Editing a nanobody against a nucleotidyltransferase domain

A glutamate near the end of a helix marks the middle of this binding site, with small hydrophobic residues on one side and a loop and strand on the other. The target is a nucleotidyltransferase domain-containing protein from Planctomycetota, and the binder is a nanobody (VHH). Every structure and outcome here is a computational prediction, and none comes from an assay.

Target sequence: MIEKAHVNGNGADRHLLAQCKAAICEVAPEAHVVLYGSRARGDARDDSDYDLLVLVDREVDVSLERAIVDRLAPLEARTGKALTTLVYNRTQWNSPLYRAMPLHQSVAREGRTL

Starting nanobody: EVQLVESGGGLVQPGGSLRLSCTTSTSISSLLSAGWYRQAPGKQRELVASIYYNGKTIYADSMKGRFTISRDNARNTVFLEMNNLTTEDTAVYYCNAKLFSLLSGRRRYWGQGTQVTVSS

Predicted structure:
């Protein structure tokens, strides 16, 4: 079996992403979390942010977004990495209006489910 | 569109102090968070400090004790007070703001950065 070239080099990213997923799911256990942007494309360099899409099965309000940010803030403090989320209701995300967004097309093209 | 304008960088001797300012084009009280990151030559951009919607402050573990983040909501300004600076603090310092999710899909903004140089 041929070993993947970057398995050991990506261990820190996989660990951080697992921690992000766990933290988000403590707030919204059914959340579908997708990495997108330069980290998902594989063209990130040393200073790239982590962009996370969070799809939930409830209405998204200020309280939910605040709770997610509160759970991610300690990870940012420990790692020094910028962790940014976009939070949407899953049904609305799959609606024609949202499917027309450039972001939706980027996530469909390059997103990686966590 | 949110604009962030940093100021207050410059040259300072080791042991010195600087105060950075970031003025936002939107109300600070409407943000999820605002904060400061820095990038030294050849290094990854790293968190320095953030102040959150509820006034809570978070500092990167490596920065504790020397830096203080604060805000003035009436002037839409976030500050970083840096004390006892060393050459290892030399970097471009960037202001960052995180917003609530919107239809546009954009929820964070970066300033252009301000240079801090600590040298004898």
């Amino acid at each position: 079996m041929i070993e993947k070239a970057h398995v050991n080099g990506n261990g820190a990213d996989r660990h951080l992403l697992a921690q992000c997923k766990a933290a988000i799911c403590e707030v919204a256990p059914e959340a579908h979390v997708v990495l997108y942007g330069s980290r998902a494309r594989g063209d990130a360099r040393d200073d790239s942010d982590y962009d996370l899409l969070v799809l939930v099965d409830r209405e998204v309000d200020v309280s939910l977004e605040r709770a997610i940010v509160d759970r991610l803030a300690p990870l940012e403090a420990r790692t020094g990495k910028a962790l940014t989320t976009l939070v949407y209701n899953r049904t609305q995300w799959n609606s024609p209006l949202y499917r027309a967004m450039p972001l939706h097309q980027s996530v469909a093209r390059e997103g990686r489910t966590l | 569109e949110v604009q962030l304008v940093e100021s207050g960088g410059g040259l300072v001797q080791p042991g010195g102090s600087l105060r950075l300012s970031c003025t936002t084009s939107t109300s600070i009280s409407s943000l999820l968070s605002a904060g400061w990151y820095r990038q030294a030559p050849g290094k990854q951009r790293e968190l320095v400090a953030s102040i959150y919607y509820n006034g809570k402050t978070i500092y990167a573990d490596s920065m504790k004790g020397r830096f203080t983040i604060s805000r003035d909501n009436a002037r839409n300004t976030v500050f970083l007070e840096m004390n006892n600076l060393t050459t290892e603090d030399t970097a471009v310092y960037y202001c960052n703001a995180k917003l609530f999710s919107l239809l546009s899909g954009r929820r964070r903004y970066w300033g252009q950065g301000t240079q801090v140089t600590v040298s004898s």

Residues are numbered sequentially along each chain, without an antibody numbering scheme. Edited residues always belong to the binder. Each mutant is compared with the baseline, the best design up to that point.

Q: S33 in CDR1 makes no lasting contact with the target. What does S33->I do?

A: Predicted binding is reduced. The isoleucine finds no steady partner either, and the binder's Q44 and R45 lose contacts with the target loop at D46 to D49. A slight shift of the whole binder may be responsible.

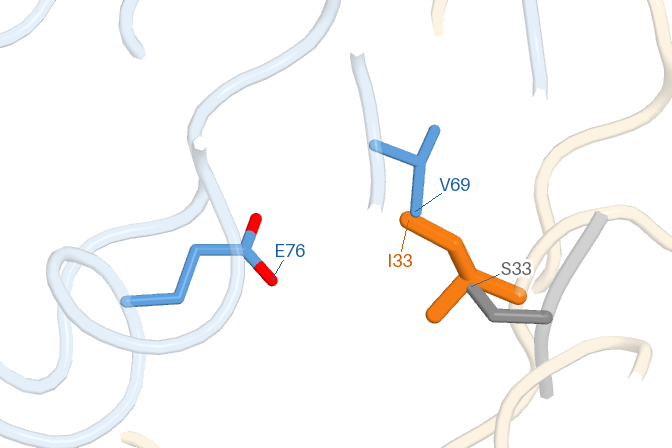
S33->I near target V69 and E76, with the old side chain gray, the new one orange and target residues blue. These views use one predicted model apiece and draw its polar contacts as dashes; the text follows the consensus of the predictions, so the two can differ.

Q: L32 in CDR1 rests against E65, R66 and V69 of the target helix. How does L32->F fare?

A: Predicted affinity falls sharply, and the mutant cannot be placed reliably on the target. A rigid ring is probably too bulky for a space that suits leucine.

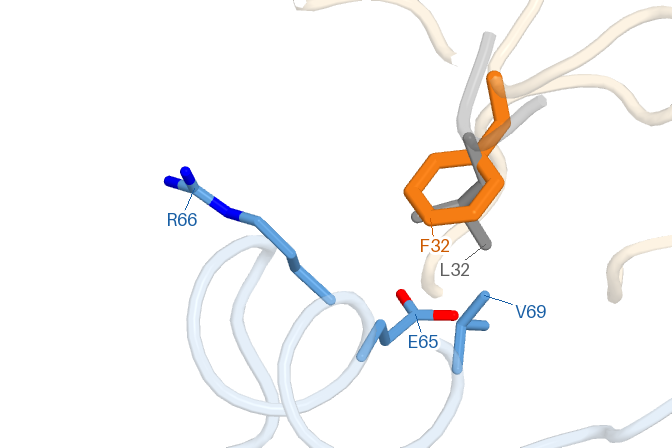
L32->F beside target E65, R66 and V69.

Q: In CDR3, S101 hydrogen-bonds to target E65 and the V87 backbone and lies against L86. L102 grazes target Y88, and R107 lies over T84 and L86. What follows from S101->T, L102->Y and R107->L together?

A: The combination is predicted to impair binding severely. T101 keeps the hydrogen bonds but packs against target V87 and Y88, Y102 meets V62, and L107 retains only L86. Framework W110 loses its bond to target D49. Added bulk may displace the loop, though no single edit can be blamed.

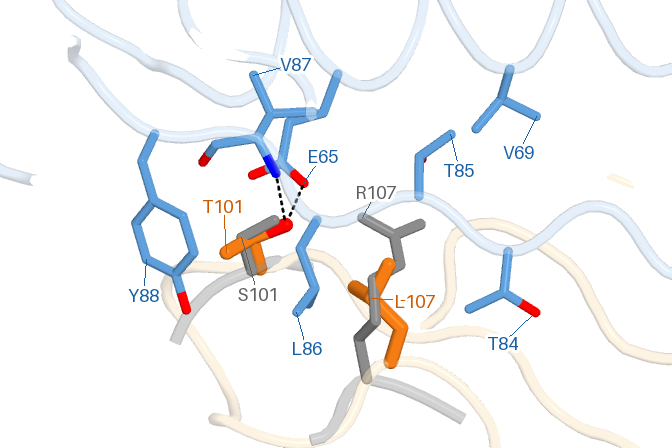
S101->T and R107->L with target E65 and the stretch from T84 to Y88.

Q: R106 in CDR3 has no consistent target partner. What happens with R106->G?

A: Predicted binding is improved, and this mutant becomes the baseline. Glycine only brushes target T84 to L86, but contacts rearrange elsewhere: the binder's R45 gains a backbone hydrogen bond to target D47, and R108 now pairs with target E76 instead of D49 and D51. Glycine's flexibility may let the loop settle differently.

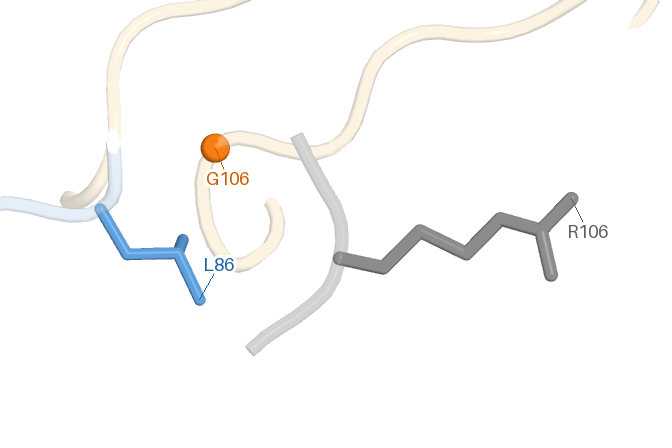
R106->G near target L86, with the old binder laid onto the new pose.

Q: In CDR2, Y53 lies against target R66 and D70 and hydrogen-bonds to D70, while I58 touches E76 and A77. In CDR3, R108 forms a salt bridge with target E76, touches A82 and hydrogen-bonds to L83 and T84. What do Y53->F, I58->V and R108->I do?

A: They are computed to be highly unfavorable, leaving no dependable pose. Phenylalanine lacks the hydroxyl for target D70 and isoleucine lacks the charge for E76, so either loss could matter, as could the smaller valine.

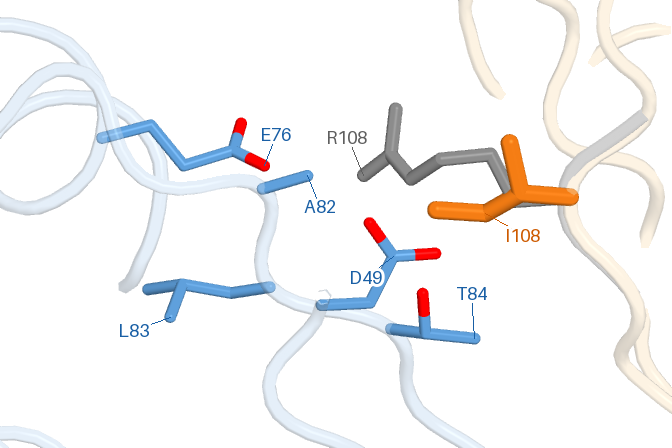
R108->I among target D49, E76, A82, L83 and T84.

Q: I58 sits against target E76 and A77 at the end of the helix. What is the effect of I58->L alone?

A: This edit is expected to reduce affinity. Leucine keeps target A77 but trades E76 for A73. The two side chains are equal in size, so the different branching presumably fits less well among these neighbors.

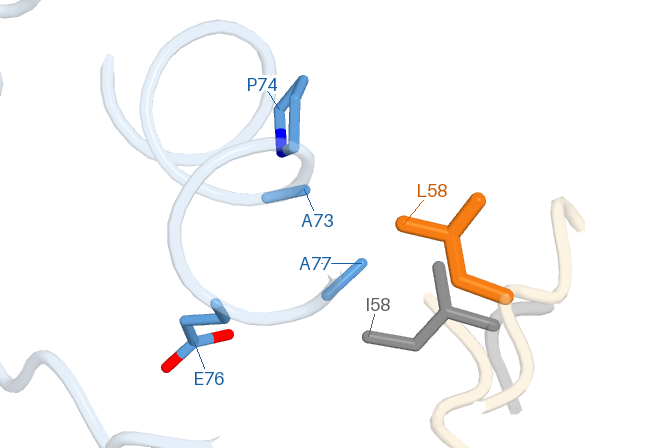
I58->L beside target A73, P74, E76 and A77.

Q: G105 in CDR3 lightly touches target L86 and Y88. How does G105->K compare?

A: Predicted affinity falls. Lysine makes the same faint contacts, so they do not explain the result. The loop may need glycine's backbone freedom here.

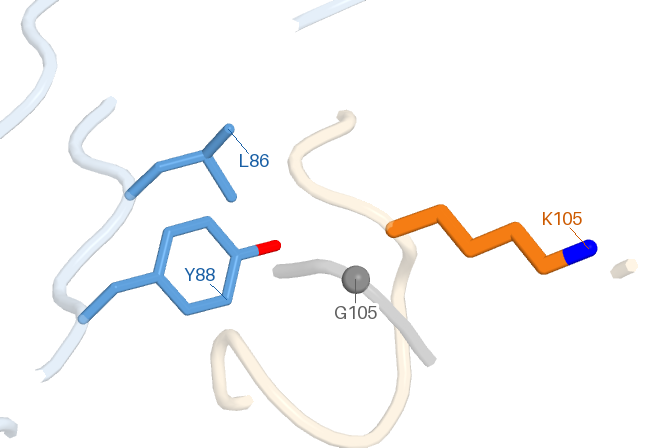
G105->K near target L86 and Y88.

Q: F100 in CDR3 covers target V62, E65 and R66. S101 bonds to target E65 and V87, and R108 to E76, L83 and T84. What comes of F100->M, S101->N and R108->V?

A: Predicted binding is greatly reduced. M100 reaches only target V62, N101 keeps just its backbone bond to E65, and V108 merely rests on T84. Ring packing, hydrogen bonds and a salt bridge disappear together, and their separate costs are unknown.

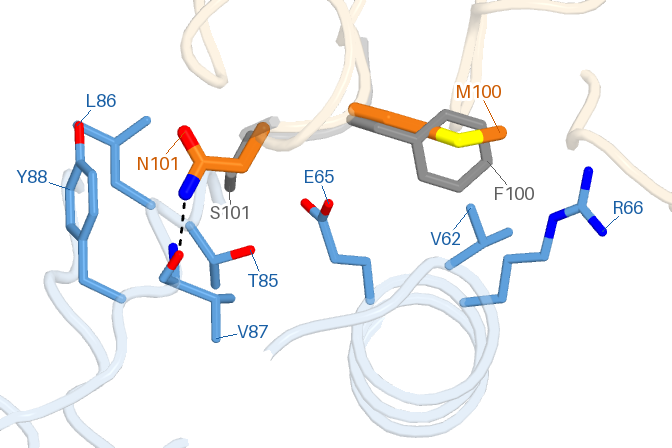
S101->N and F100->M with target V62, E65, R66 and T85 to Y88.

Q: L102 in CDR3 now makes only glancing contact with target V60 and E65. What does L102->I do?

A: It is predicted to impair binding strongly. I102 gains a backbone hydrogen bond to target E65, but the distant framework residues Q44 and R45 lose contacts with target D47. Branching next to the backbone may reshape CDR3 and tilt the binder.

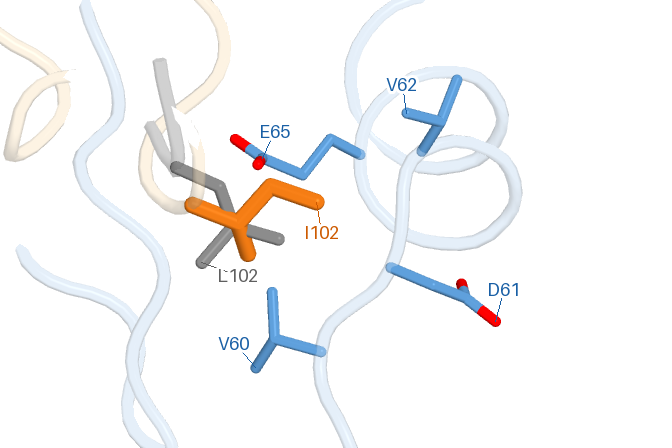
L102->I beside target V60, D61, V62 and E65.

Q: Y52 in CDR2 lies on target V69 and A73 and hydrogen-bonds to E76. What is the result of Y52->R?

A: Predicted binding is essentially unchanged, and the baseline stays. Arginine still covers target V69 and A73, and a salt bridge to D70 replaces the bond to E76. This suggests that covering the small hydrophobic patch matters more than having a ring.

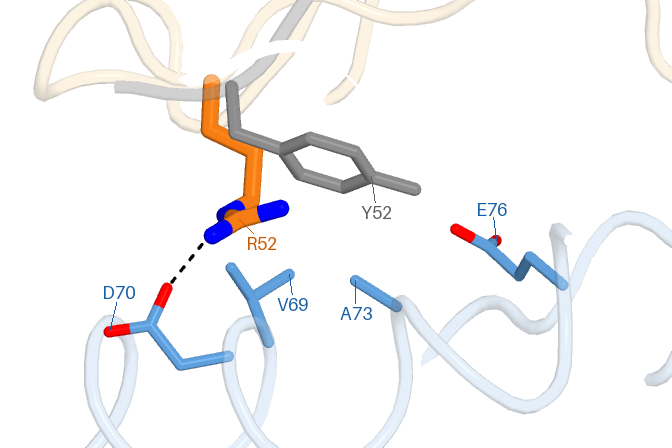
Y52->R with target V69, D70, A73 and E76.

Q: F100 presses against target V62, E65 and R66 at the start of the helix. How does F100->Y fare?

A: Predicted affinity rises, and Y100 joins the baseline. The ring keeps its packing and the residue gains a hydrogen bond to target R66. Tyrosine likely suits a surface where a valine sits among charged side chains.

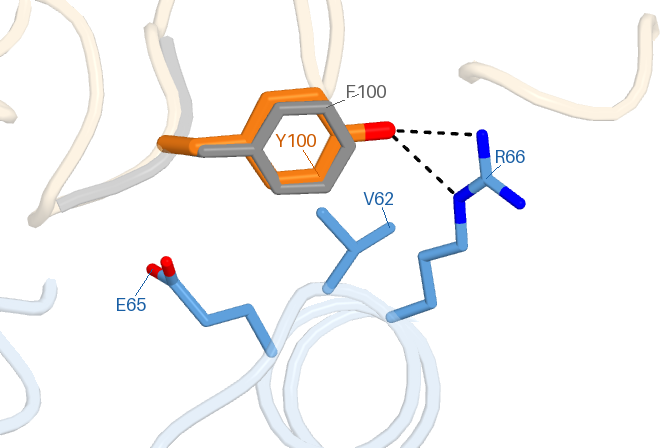
F100->Y against target V62, E65 and R66.

Q: S30 and S33 in CDR1 and K56 in CDR2 all lack stable target contacts. What happens with S30->G, S33->I and K56->R?

A: The set is computed to be unfavorable. I33 now meets target V69, R56 skims D70, and G30 has no regular partner. These contacts do not account for the loss, though S33->I also lowers predicted affinity by itself.

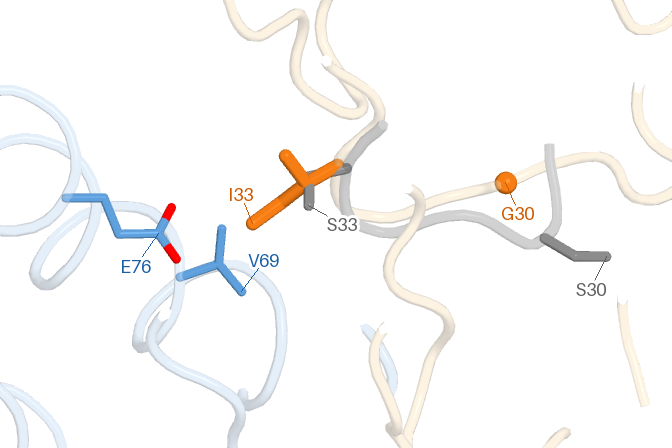
S33->I and S30->G with target V69 and E76.

Q: L32 touches target E65, R66 and V69, Y53 engages R66 and D70, and Y100 covers V62, E65 and R66. What do L32->S, Y53->I and Y100->I do?

A: Predicted affinity falls steeply, with no trustworthy arrangement of the complex. All three edits shrink side chains around target R66, which probably strips away much of the packing on the helix.

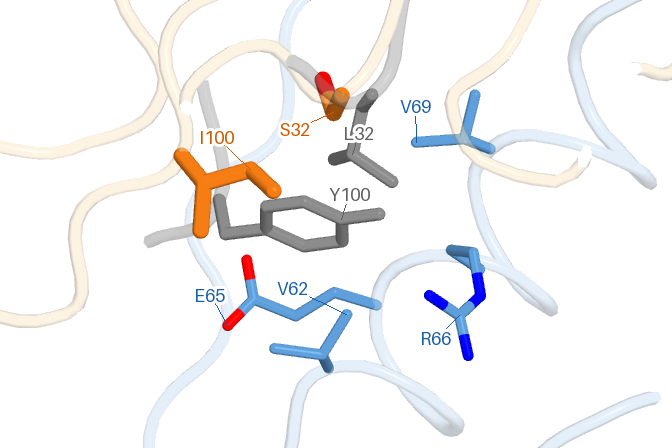
Y100->I and L32->S with target V62, E65, R66 and V69.

Q: Y53 bonds to target D70. K98 in CDR3 lies along target T84 and T85 and bonds to the T85 backbone, while R108 pairs with E76. What follows from Y53->V, K98->T and R108->Q?

A: The mutant is expected to reduce affinity greatly, and its position on the target is uncertain. Valine cannot hydrogen-bond to target D70, threonine is short, and glutamine cannot form a salt bridge. Any of these could contribute.

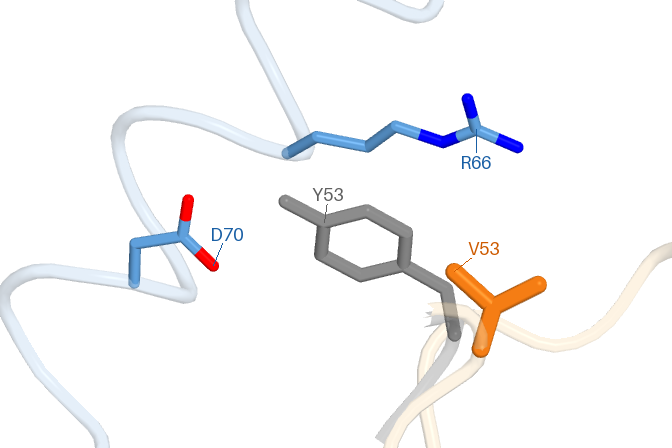
Y53->V beside target R66 and D70, with the mutant laid onto the earlier design's pose.

Q: In CDR3, L103 has no steady target contact, G106 brushes target T85 and L86, and R107 just reaches L86. What is the effect of L103->R, G106->R and R107->S?

A: Predicted binding is about the same, so the edits are not kept. S107 bonds to the target T85 backbone and packs against L86, while both new arginines make little or no contact. The serine may offset the return of arginine at 106, but that is not tested separately.

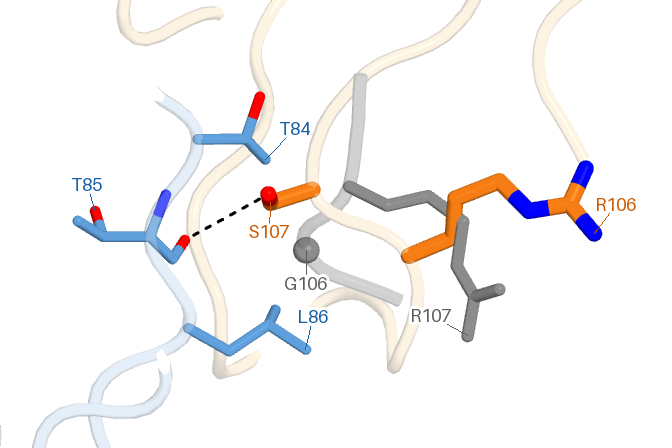
R107->S and G106->R along target T84, T85 and L86.

Q: Y52 covers target V69 and A73 and bonds to E76, I58 touches E76 and A77, and S104 in CDR3 has no regular partner. How do Y52->L, I58->L and S104->R fare?

A: Together they are expected to enhance affinity, and all three enter the baseline. L52 keeps target V69 and A73 without the hydrogen bond, L58 moves onto A73 and P74, and R104 has no steady contact. Since I58->L alone is computed to be unfavorable, its effect seems to depend on context. The two leucines may fit the hydrophobic patch as a pair, although R104 could also contribute.

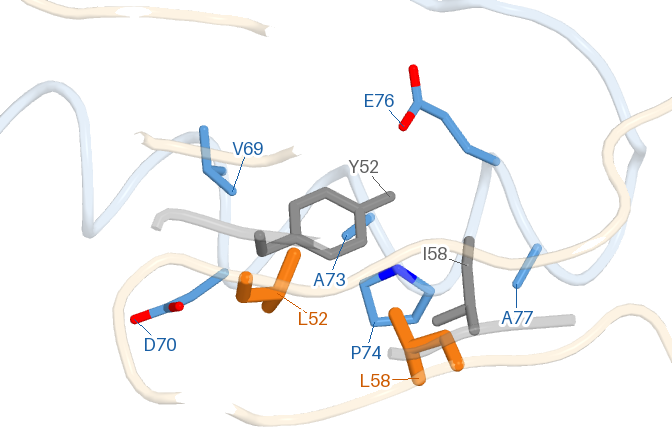
Y52->L and I58->L over target V69, D70, A73, P74, E76 and A77.

Q: In this baseline, K98 only skims target V69 and T85. What does K98->G do?

A: Predicted binding is effectively unchanged, and K98 stays. Glycine makes no lasting contact. The backbones of binder S29 and L31 gain hydrogen bonds to target R66, while R108 loses its bond to target T84. The lysine appears dispensable in this pose.

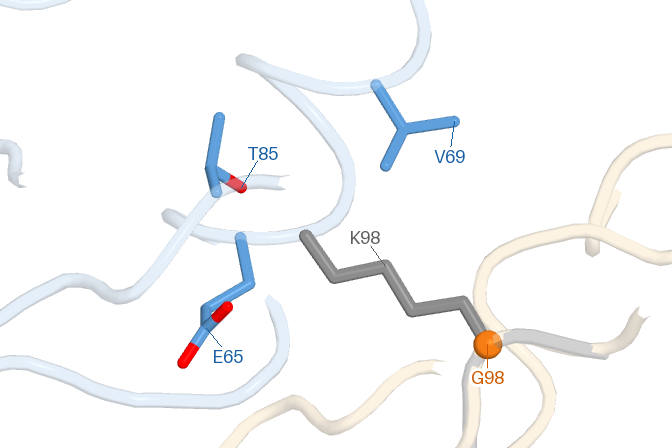
K98->G near target E65, V69 and T85.

Q: L52 rests on target V69 and A73, Y53 engages R66 and D70, and Y100 now lies against D61, V62 and E65. What comes of L52->E, Y53->L and Y100->V?

A: Predicted binding is drastically reduced, and no convincing pose emerges. Both rings are gone, and a negative charge lands on a hydrophobic patch flanked by target D70 and E76. Lost packing and repulsion are both plausible causes.

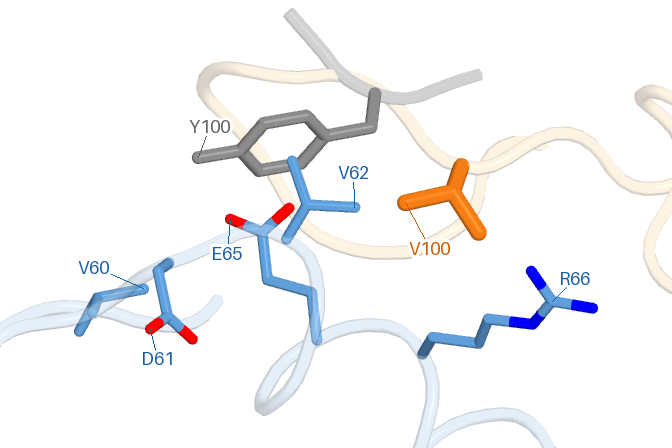
Y100->V with target V60, D61, V62, E65 and R66.

Q: Y53 packs against target R66 and D70 and hydrogen-bonds to D70. What is the result of Y53->H?

A: Predicted affinity falls, and the baseline is retained. Histidine keeps the hydrogen bond and the contact with target R66, but no longer packs against D70. The binder's W110 also loses its bond to target D49. The larger tyrosine ring seems to offer more than a hydrogen bond alone.

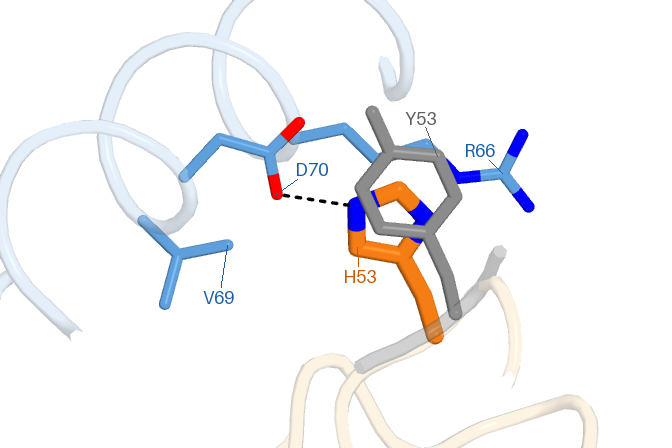
Y53->H beside target R66, V69 and D70.

The best design overall carries Y52->L, I58->L, F100->Y, S104->R and R106->G. Its predicted binding is far better than that of the starting nanobody, and its interface is modelled with confidence.

Final nanobody: EVQLVESGGGLVQPGGSLRLSCTTSTSISSLLSAGWYRQAPGKQRELVASILYNGKTLYADSMKGRFTISRDNARNTVFLEMNNLTTEDTAVYYCNAKLYSLLRGGRRYWGQGTQVTVSS

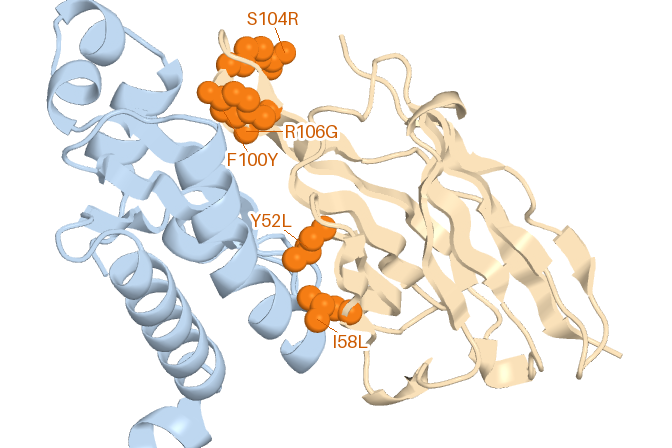
The whole final complex, with the target pale blue, the binder pale orange and side chains that differ from the start as orange spheres.

Along the target helix, the predictions favor tyrosine at binder position 100 against D61, V62 and E65, leucine at 32 against E65 and R66, and tyrosine at 53 to pack against R66 and bond to D70. The target patch of V69, A73 and P74 suits leucines at 52 and 58, a preference seen only in combination and alongside R104.

They also favor keeping arginine at binder position 108, which links target E76 to the strand at L83 and T84, although it is replaced only alongside other edits. Glycine is preferred at 105 and 106, and leucine at 102 despite its slight contact. The unedited framework completes the interface: Q39, Q44, R45 and W110 make polar contacts with the target loop from D46 to D49, while Y37 and L47 meet target A82 and G80.

The predictions argue against a ring at binder position 32, isoleucine at 33 or 102, a smaller ring at 53, and removing several of the main contacting side chains at once. A new contact is not enough by itself, since several mutants gain one while their predicted affinity falls.